Scientist: How does a binder cover exposed hydrophobic side chains when lysines and arginines surround them? That is the problem at this site on a Bacillota ribosomal protein eL8/eL30/eS12/Gadd45 domain-containing protein.

The target is: MSKRDKVLSLIGLAMKAGKCVSGETMTESETKSGKAKFVIVAGDASENTKKKFGDMCKFYKVPFCFYGDKDTLGHAMGKEFRASLAILDEGFADGIQRELKNREDIA

The starting 72-residue minibinder is: EPPLPPLFDPDKDELFAGEDYDDPELQRELAEIKDFLRRTGAFSPAMMEQLEAYLARQRERNRARKAAEAGQ

Folding the sequences together gives this model.
């Protein structure tokens, strides 16, 4: 059965490996420090939050996307609601980005 | 250093929980994820061992669920 979301599975595995942080403070910190390799912001995050992280990631040249929702992202990491997260490992970041790009290839 | 703490809780973690472990699509997905974790070095051998034990536990639960549904 393929109703499971491979992106969420990879996020959960990254968290288990200690290669993912969540929450706006930690995500911002790791983006500015250069440790963040990919940032995901919940699709239902506030417009202020989306703009903040979008502008920040563009400035620091960190790839990012808007994906899922706060409940779904939090749940994937074994947390409650999370508006943002940063993947700290290039391998996980590339794997997640590749999976997301496959879904966008329709356009 | 202390031993690697348990990464997975079969009772609380939902990663591939409740899946049909006889489904070839699930097995392909699991193989791809394991290969990815090995290729990138994202999981140490100890972490891979814990993942395998977790998946084996989930497969056992799937087998028991199917047996109960079949009335066996």
């Amino acid at each position: 059965m393929s109703k499971r979301d491979k992106v969420l599975s990879l996020i959960g595995l990254a968290m288990k490996a200690g290669k993912c942080v969540s929450g706006e403070t930690m995500t911002e910190s790791e983006t500015k420090s250069g440790k963040a390799k990919f940032v995901i912001v919940a699709g239902d995050a506030s417009e202020n939050t989306k703009k903040k992280f979008g502008d920040m990631c563009k400035f620091y040249k960190v790839p990012f996307c808007f994906y899922g929702d706060k409940d779904t992202l939090g749940h994937a990491m074994g947390k409650e609601f999370r508006a943002s997260l940063a993947i700290l490992d290039e391998g996980f970041a590339d794997g997640i980005q590749r999976e997301l790009k496959n879904r966008e290839d329709i356009a | 250093e202390p031993p690697l703490p348990p990464l997975f809780d079969p009772d609380k973690d939902e990663l591939f929980a409740g899946e049909d472990y006889d489904d070839p699509e699930l097995q392909r997905e699991l193989a791809e994820i394991k290969d990815f974790l090995r290729r990138t070095g994202a999981f140490s051998p100890a972490m891979m061992e814990q993942l395998e034990a977790y998946l084996a536990r989930q497969r056992e639960r799937n087998r028991a669920r199917k047996a109960a549904e079949a009335g066996q």

Colleague: Every structure and binding effect here is a computed estimate, plausible but unmeasured. Each design is built on and compared with the best so far, the reference. Replacements are always in the binder, and the residues they touch are the target's.

Scientist: L7's backbone hydrogen-bonds to target K16, and I33 in helix 1 grazes K6 and L13. Can L7E+I33D be regarded as beneficial?

Colleague: No, it is predicted to be very detrimental, with no reliable binding pose. A charge near hydrophobic target L13 may be costly.

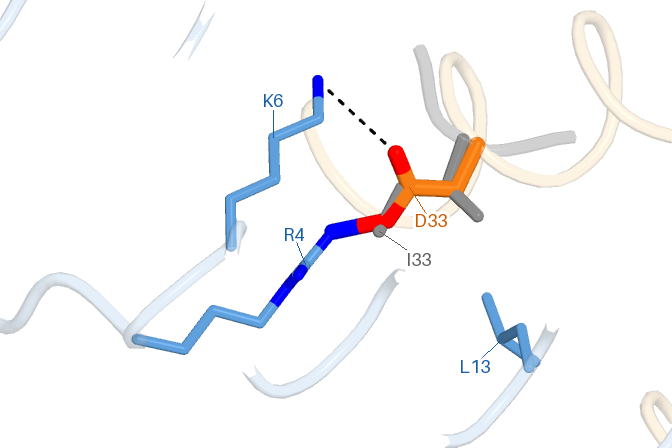
I33D near target R4, K6 and L13, with the old side chain gray, the new orange and target residues blue. Dashes in these pictures mark polar contacts in a single prediction; a bond that most other predictions lack is treated as absent in the text.

Scientist: Loop residue F8 contacts target L13 and K16, A42 contacts F92, and E1 and K34 lack steady partners. Is E1P+F8L+K34R+A42I stronger or weaker?

Colleague: Much weaker, by prediction. The binder cannot be placed confidently, so contacts offer no explanation.

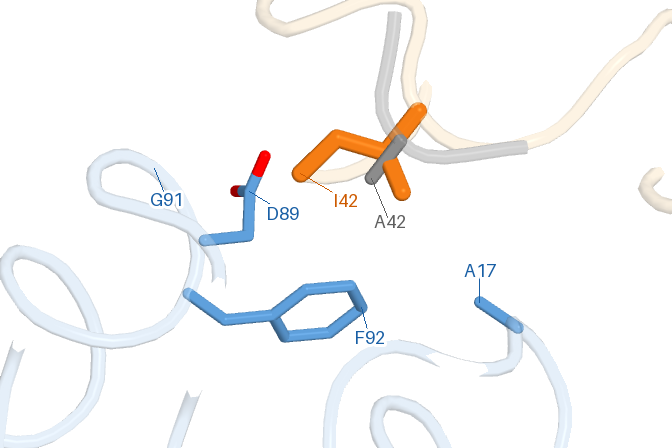
A42I near target A17, G91 and F92.

Scientist: Beside A42 in the loop between the helices, F43 rests on target L13 and A17. True or false: A42V+F43Y strengthens binding.

Colleague: True, predicted binding improves, and this becomes the reference. V42 adds target K19, while Y43 adds F92 and hydrogen-bonds to L13's backbone. Fuller packing and an anchored hydroxyl may both help.

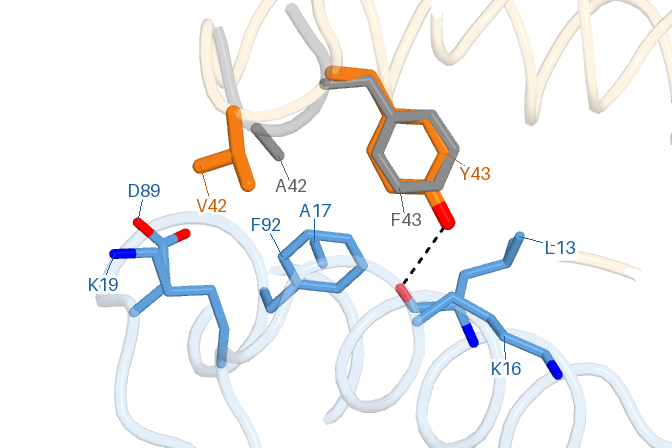
A42V+F43Y with target L13, A17, K19 and F92.

Scientist: F8 lies against target L13 and K16, and F16, in the same loop, against R4. Which describes F8K+F16W, a stronger or weaker binder than the reference?

Colleague: A far weaker one, as modelled. W16 meets target S9 and L13, but K8 only brushes G78, and the bonds to K16 vanish. Lysine probably suits this hydrophobic, positive patch poorly.

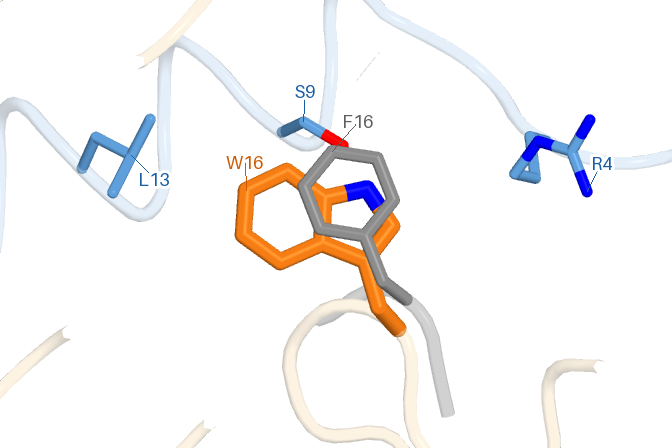
F16W with target R4, S9 and L13.

Scientist: L7 bonds to target K16; F36 covers L10, G91, F92 and G95; L37 and V42 also touch F92. Is L7K+F36Y+L37M+V42L beneficial?

Colleague: No, it is computed to be highly detrimental. K7 keeps the backbone bond, M37 and L42 touch only F92, and Y36 retains just G91, hydrogen-bonding to its backbone. Reduced hydrophobic coverage is a likely cause.

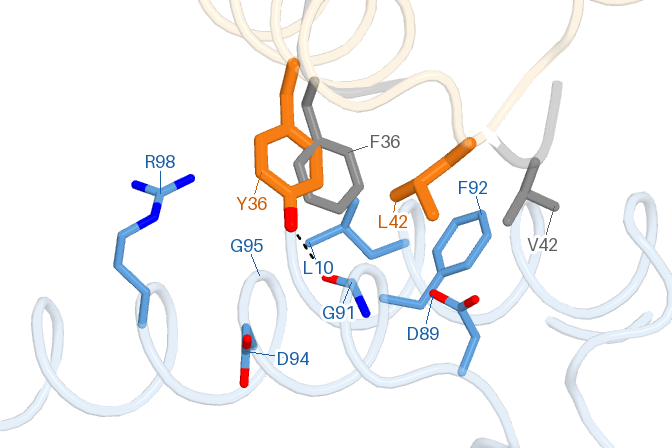
F36Y+V42L near target L10, G91, F92 and G95.

Scientist: In helix 1, E29 forms a salt bridge with target R4, and E32 with K6. Pick the word for E29Y+E32D: stronger or weaker?

Colleague: Stronger, by prediction, and both replacements carry forward. D32 keeps its bridge. Y29 lies along target R4 and K6, hydrogen-bonding to S9 and the D5 and K6 backbones, which plausibly outweighs its lost charge pairing.

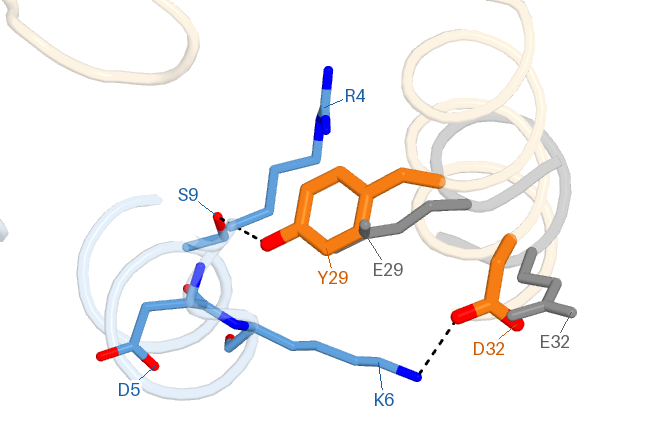
E29Y+E32D with target R4, D5, K6 and S9.

Scientist: Y29 holds that network, and M47 in helix 2 touches target A17. True or false: Y29D+M47E strengthens binding.

Colleague: False; modelled binding gets much weaker. D29 pairs with target R4, and E47 has no steady partner. A salt bridge apparently cannot repay the lost packing and hydrogen bonds.

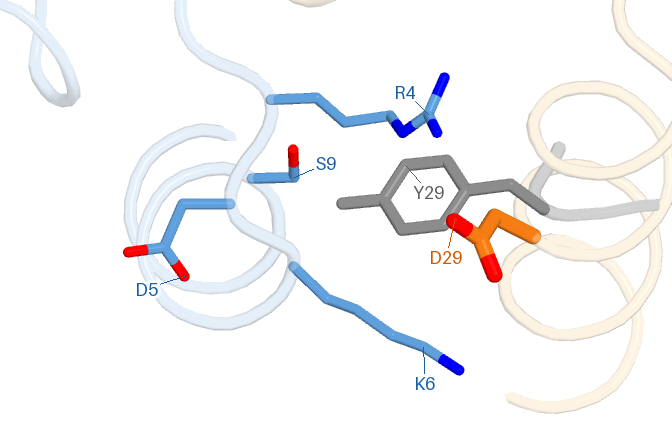
Y29D with target R4, D5, K6 and S9.

Scientist: F16 now touches target S9, L26 touches R4, and Y29 and Y43 bond to its backbone. Does F16T+L26N+Y29E+Y43F make a stronger or weaker binder?

Colleague: A much weaker one is predicted. T16, N26 and E29 gather at target R4, N26 with a hydrogen bond, but both tyrosines' bonds disappear, which probably matters more.

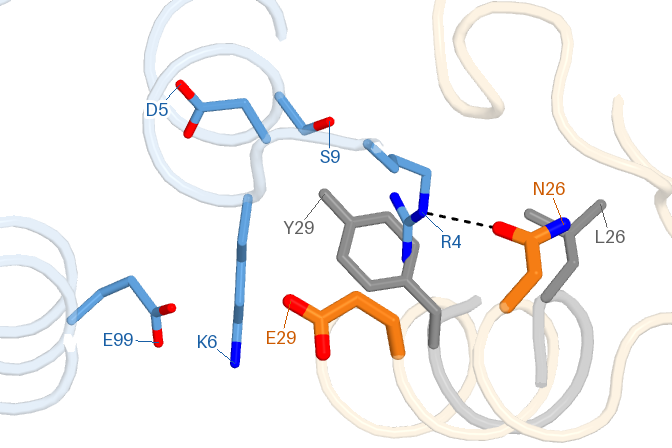
L26N+Y29E near target R4, D5, K6 and S9.

Scientist: L7 bonds to target K16, and L37 in helix 1 sits against L13 and F92. Can L7K+L37K be considered beneficial?

Colleague: No, it is predicted to be severely detrimental, leaving no dependable pose. Burying lysine against those hydrophobic residues may be responsible.

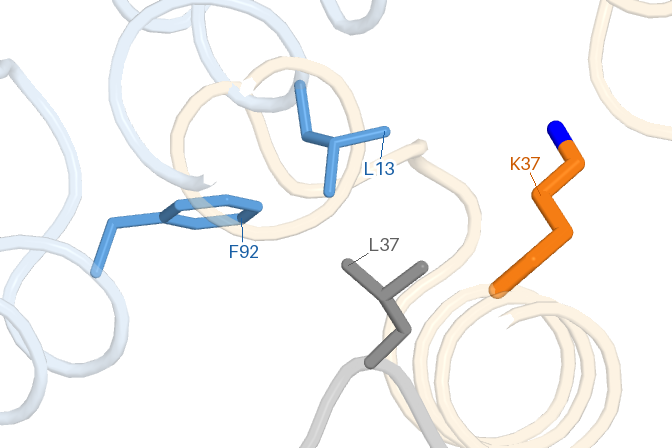
L37K overlaid on the reference pose, with target L13 and F92.

Scientist: Loop residue E14 hydrogen-bonds to target H75, L26 touches R4, M47 touches A17, and N62 has no steady partner. Stronger or weaker for E14Q+L26Y+M47E+N62D?

Colleague: Stronger, as computed, making this the reference. Q14 rests on H75 without the bond, Y26 lies on R4, E47 grazes A17, and D62 stays free. Binder L15 and F16 gain target G12 and L13, respectively. An aromatic ring against arginine may help, but no replacement is isolated.

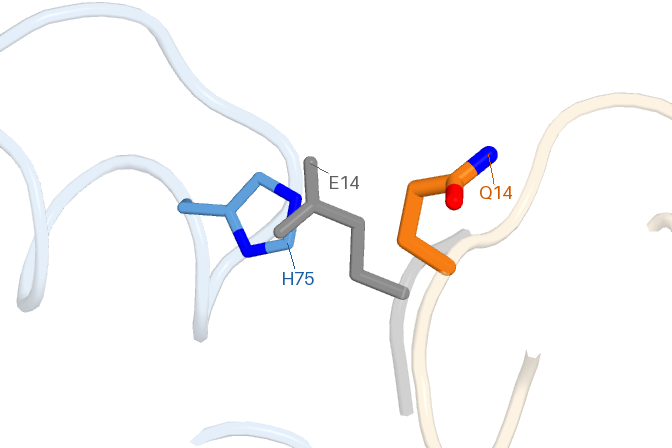
E14Q with target H75.

Scientist: F36 covers target L10, F92 and G95, and L51 in helix 2 meets L13. True or false: F36S+L51V strengthens binding.

Colleague: False; predicted binding gets weaker. S36 scarcely reaches L10, and V51 loses steady contact. The smaller side chains probably leave hydrophobic surface uncovered.

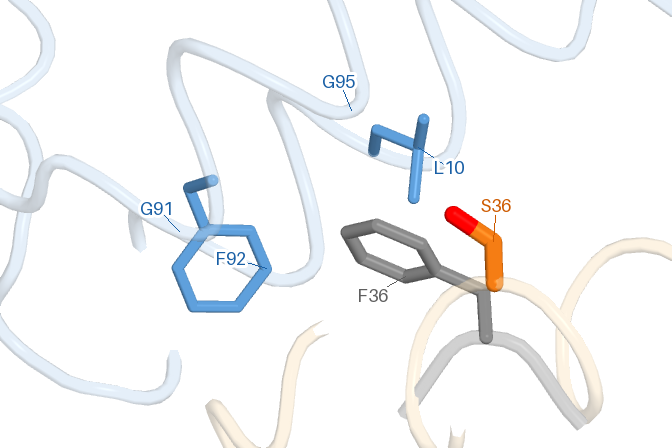
F36S with target L10, G91, F92 and G95.

Scientist: Y26 and Y29 share target R4, and Y29 bonds to D5, K6 and S9. Is Y26V+Y29E a stronger or weaker binder than the reference?

Colleague: A far weaker one, by prediction. V26 loses contact, E29 only skims R4, and binder D32's bridge to K6 breaks. The rings seem to secure this end of the interface.

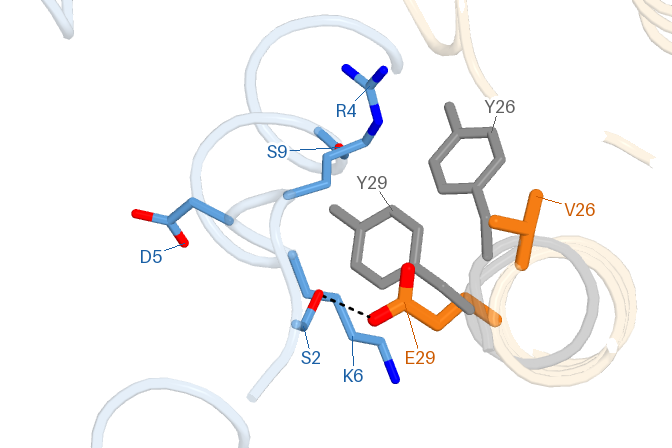
Y26V+Y29E near target R4, D5, K6 and S9.

Scientist: Y29 makes those same bonds, while Y43 bonds to target L13 and covers L13, A17 and F92. Is Y29F+Y43T beneficial?

Colleague: No, it is modelled as detrimental. F29 keeps the packing without the hydrogen bonds, and T43 hardly reaches F92. Either loss could explain it.

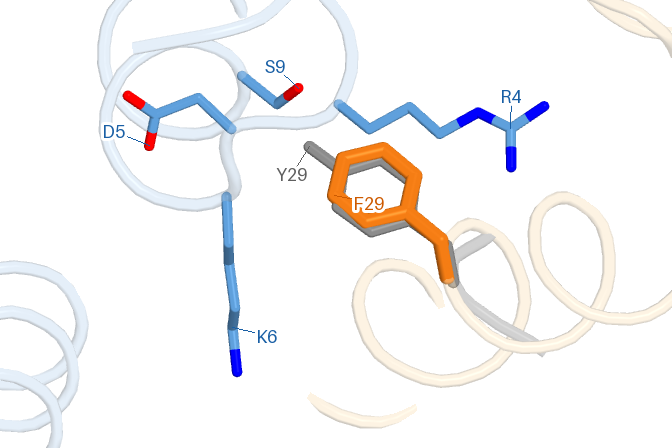
Y29F with target R4, D5, K6 and S9.

Scientist: Loop residue E19 pairs with target R4, and Y43 sits on L13, A17 and F92. Which word fits E19R+Y43T, stronger or weaker?

Colleague: Weaker, by a large predicted margin, with no trustworthy pose. Repulsion from R4 may compound the loss of the ring.

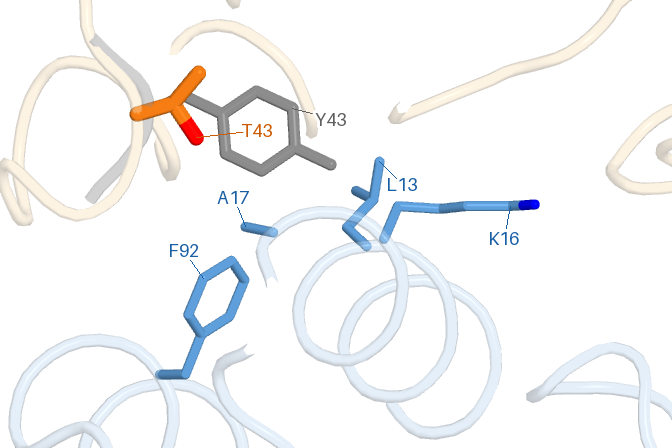
Y43T overlaid on the reference pose, with target L13, K16, A17 and F92.

Scientist: L7 now just brushes target K16, and loop residue D20 has no steady partner. True or false: L7V+D20F strengthens binding.

Colleague: False; computed binding gets much weaker. V7's backbone bonds to K16 and F20 makes no lasting contact, so the contacts do not explain it.

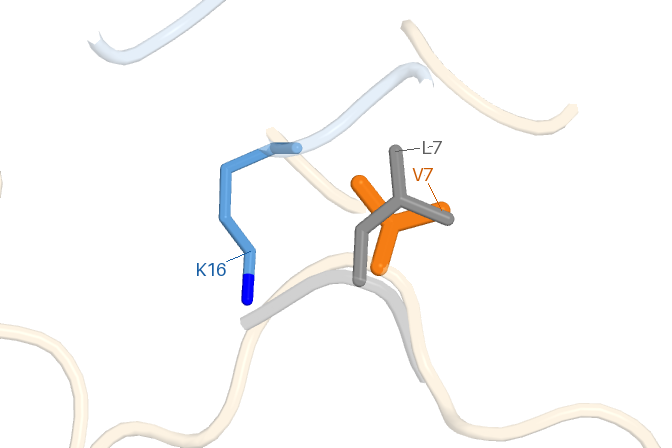
L7V with target K16.

Scientist: Loop residue D13 pairs with target K16, and E25 in helix 1 grazes R4. Which describes D13Q+E25Y, a stronger binder or a weaker one?

Colleague: A far weaker one is predicted, without a reliable placement. Losing the salt bridge may loosen the loop, though E25Y could contribute.

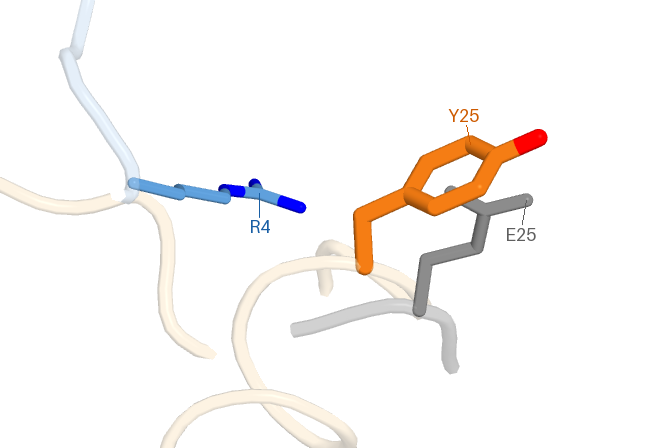
E25Y overlaid on the reference pose, with target R4.

Scientist: Which design is best overall?

Colleague: The one carrying E14Q+L26Y+E29Y+E32D+A42V+F43Y+M47E+N62D, predicted to bind far better than the start, with a confidently modelled interface.

Its sequence is: EPPLPPLFDPDKDQLFAGEDYDDPEYQRYLADIKDFLRRTGVYSPAEMEQLEAYLARQRERDRARKAAEAGQ

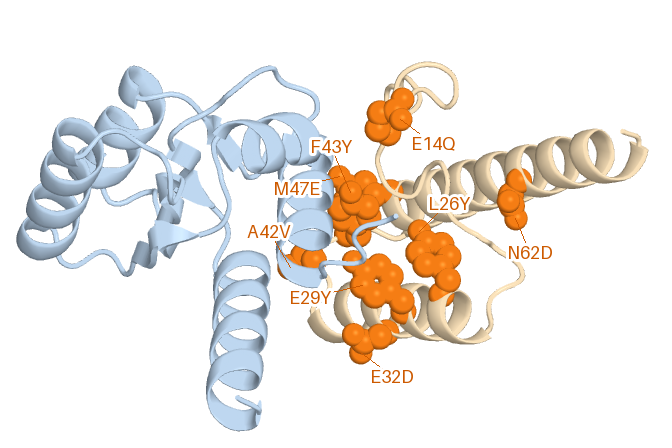
The final complex, with the target pale blue, the binder pale orange and side chains differing from the start as orange spheres.

Scientist: What does this target want from a binder?

Colleague: The predictions favor hydrophobic cover over target L10, L13, A17 and F92, supplied by binder F8, L15, F16, F36, L37, V42, Y43 and L51. They favor tyrosine at binder positions 29 and 43, where it both packs and hydrogen-bonds to target backbone. Around the rim they favor acids facing bases: binder D13 at K16, D32 at K6, and E19 and D23 at R4, where Y26 also rests.

They disfavor designs that put charges at binder positions 8, 33 or 37, shrink the rings at 29, 36 or 43, or remove the acids at 13 or 19. Tyrosine is no universal gain, since at position 36 it accompanies lost packing. Because the replacements come in groups, each single-position preference remains an inference.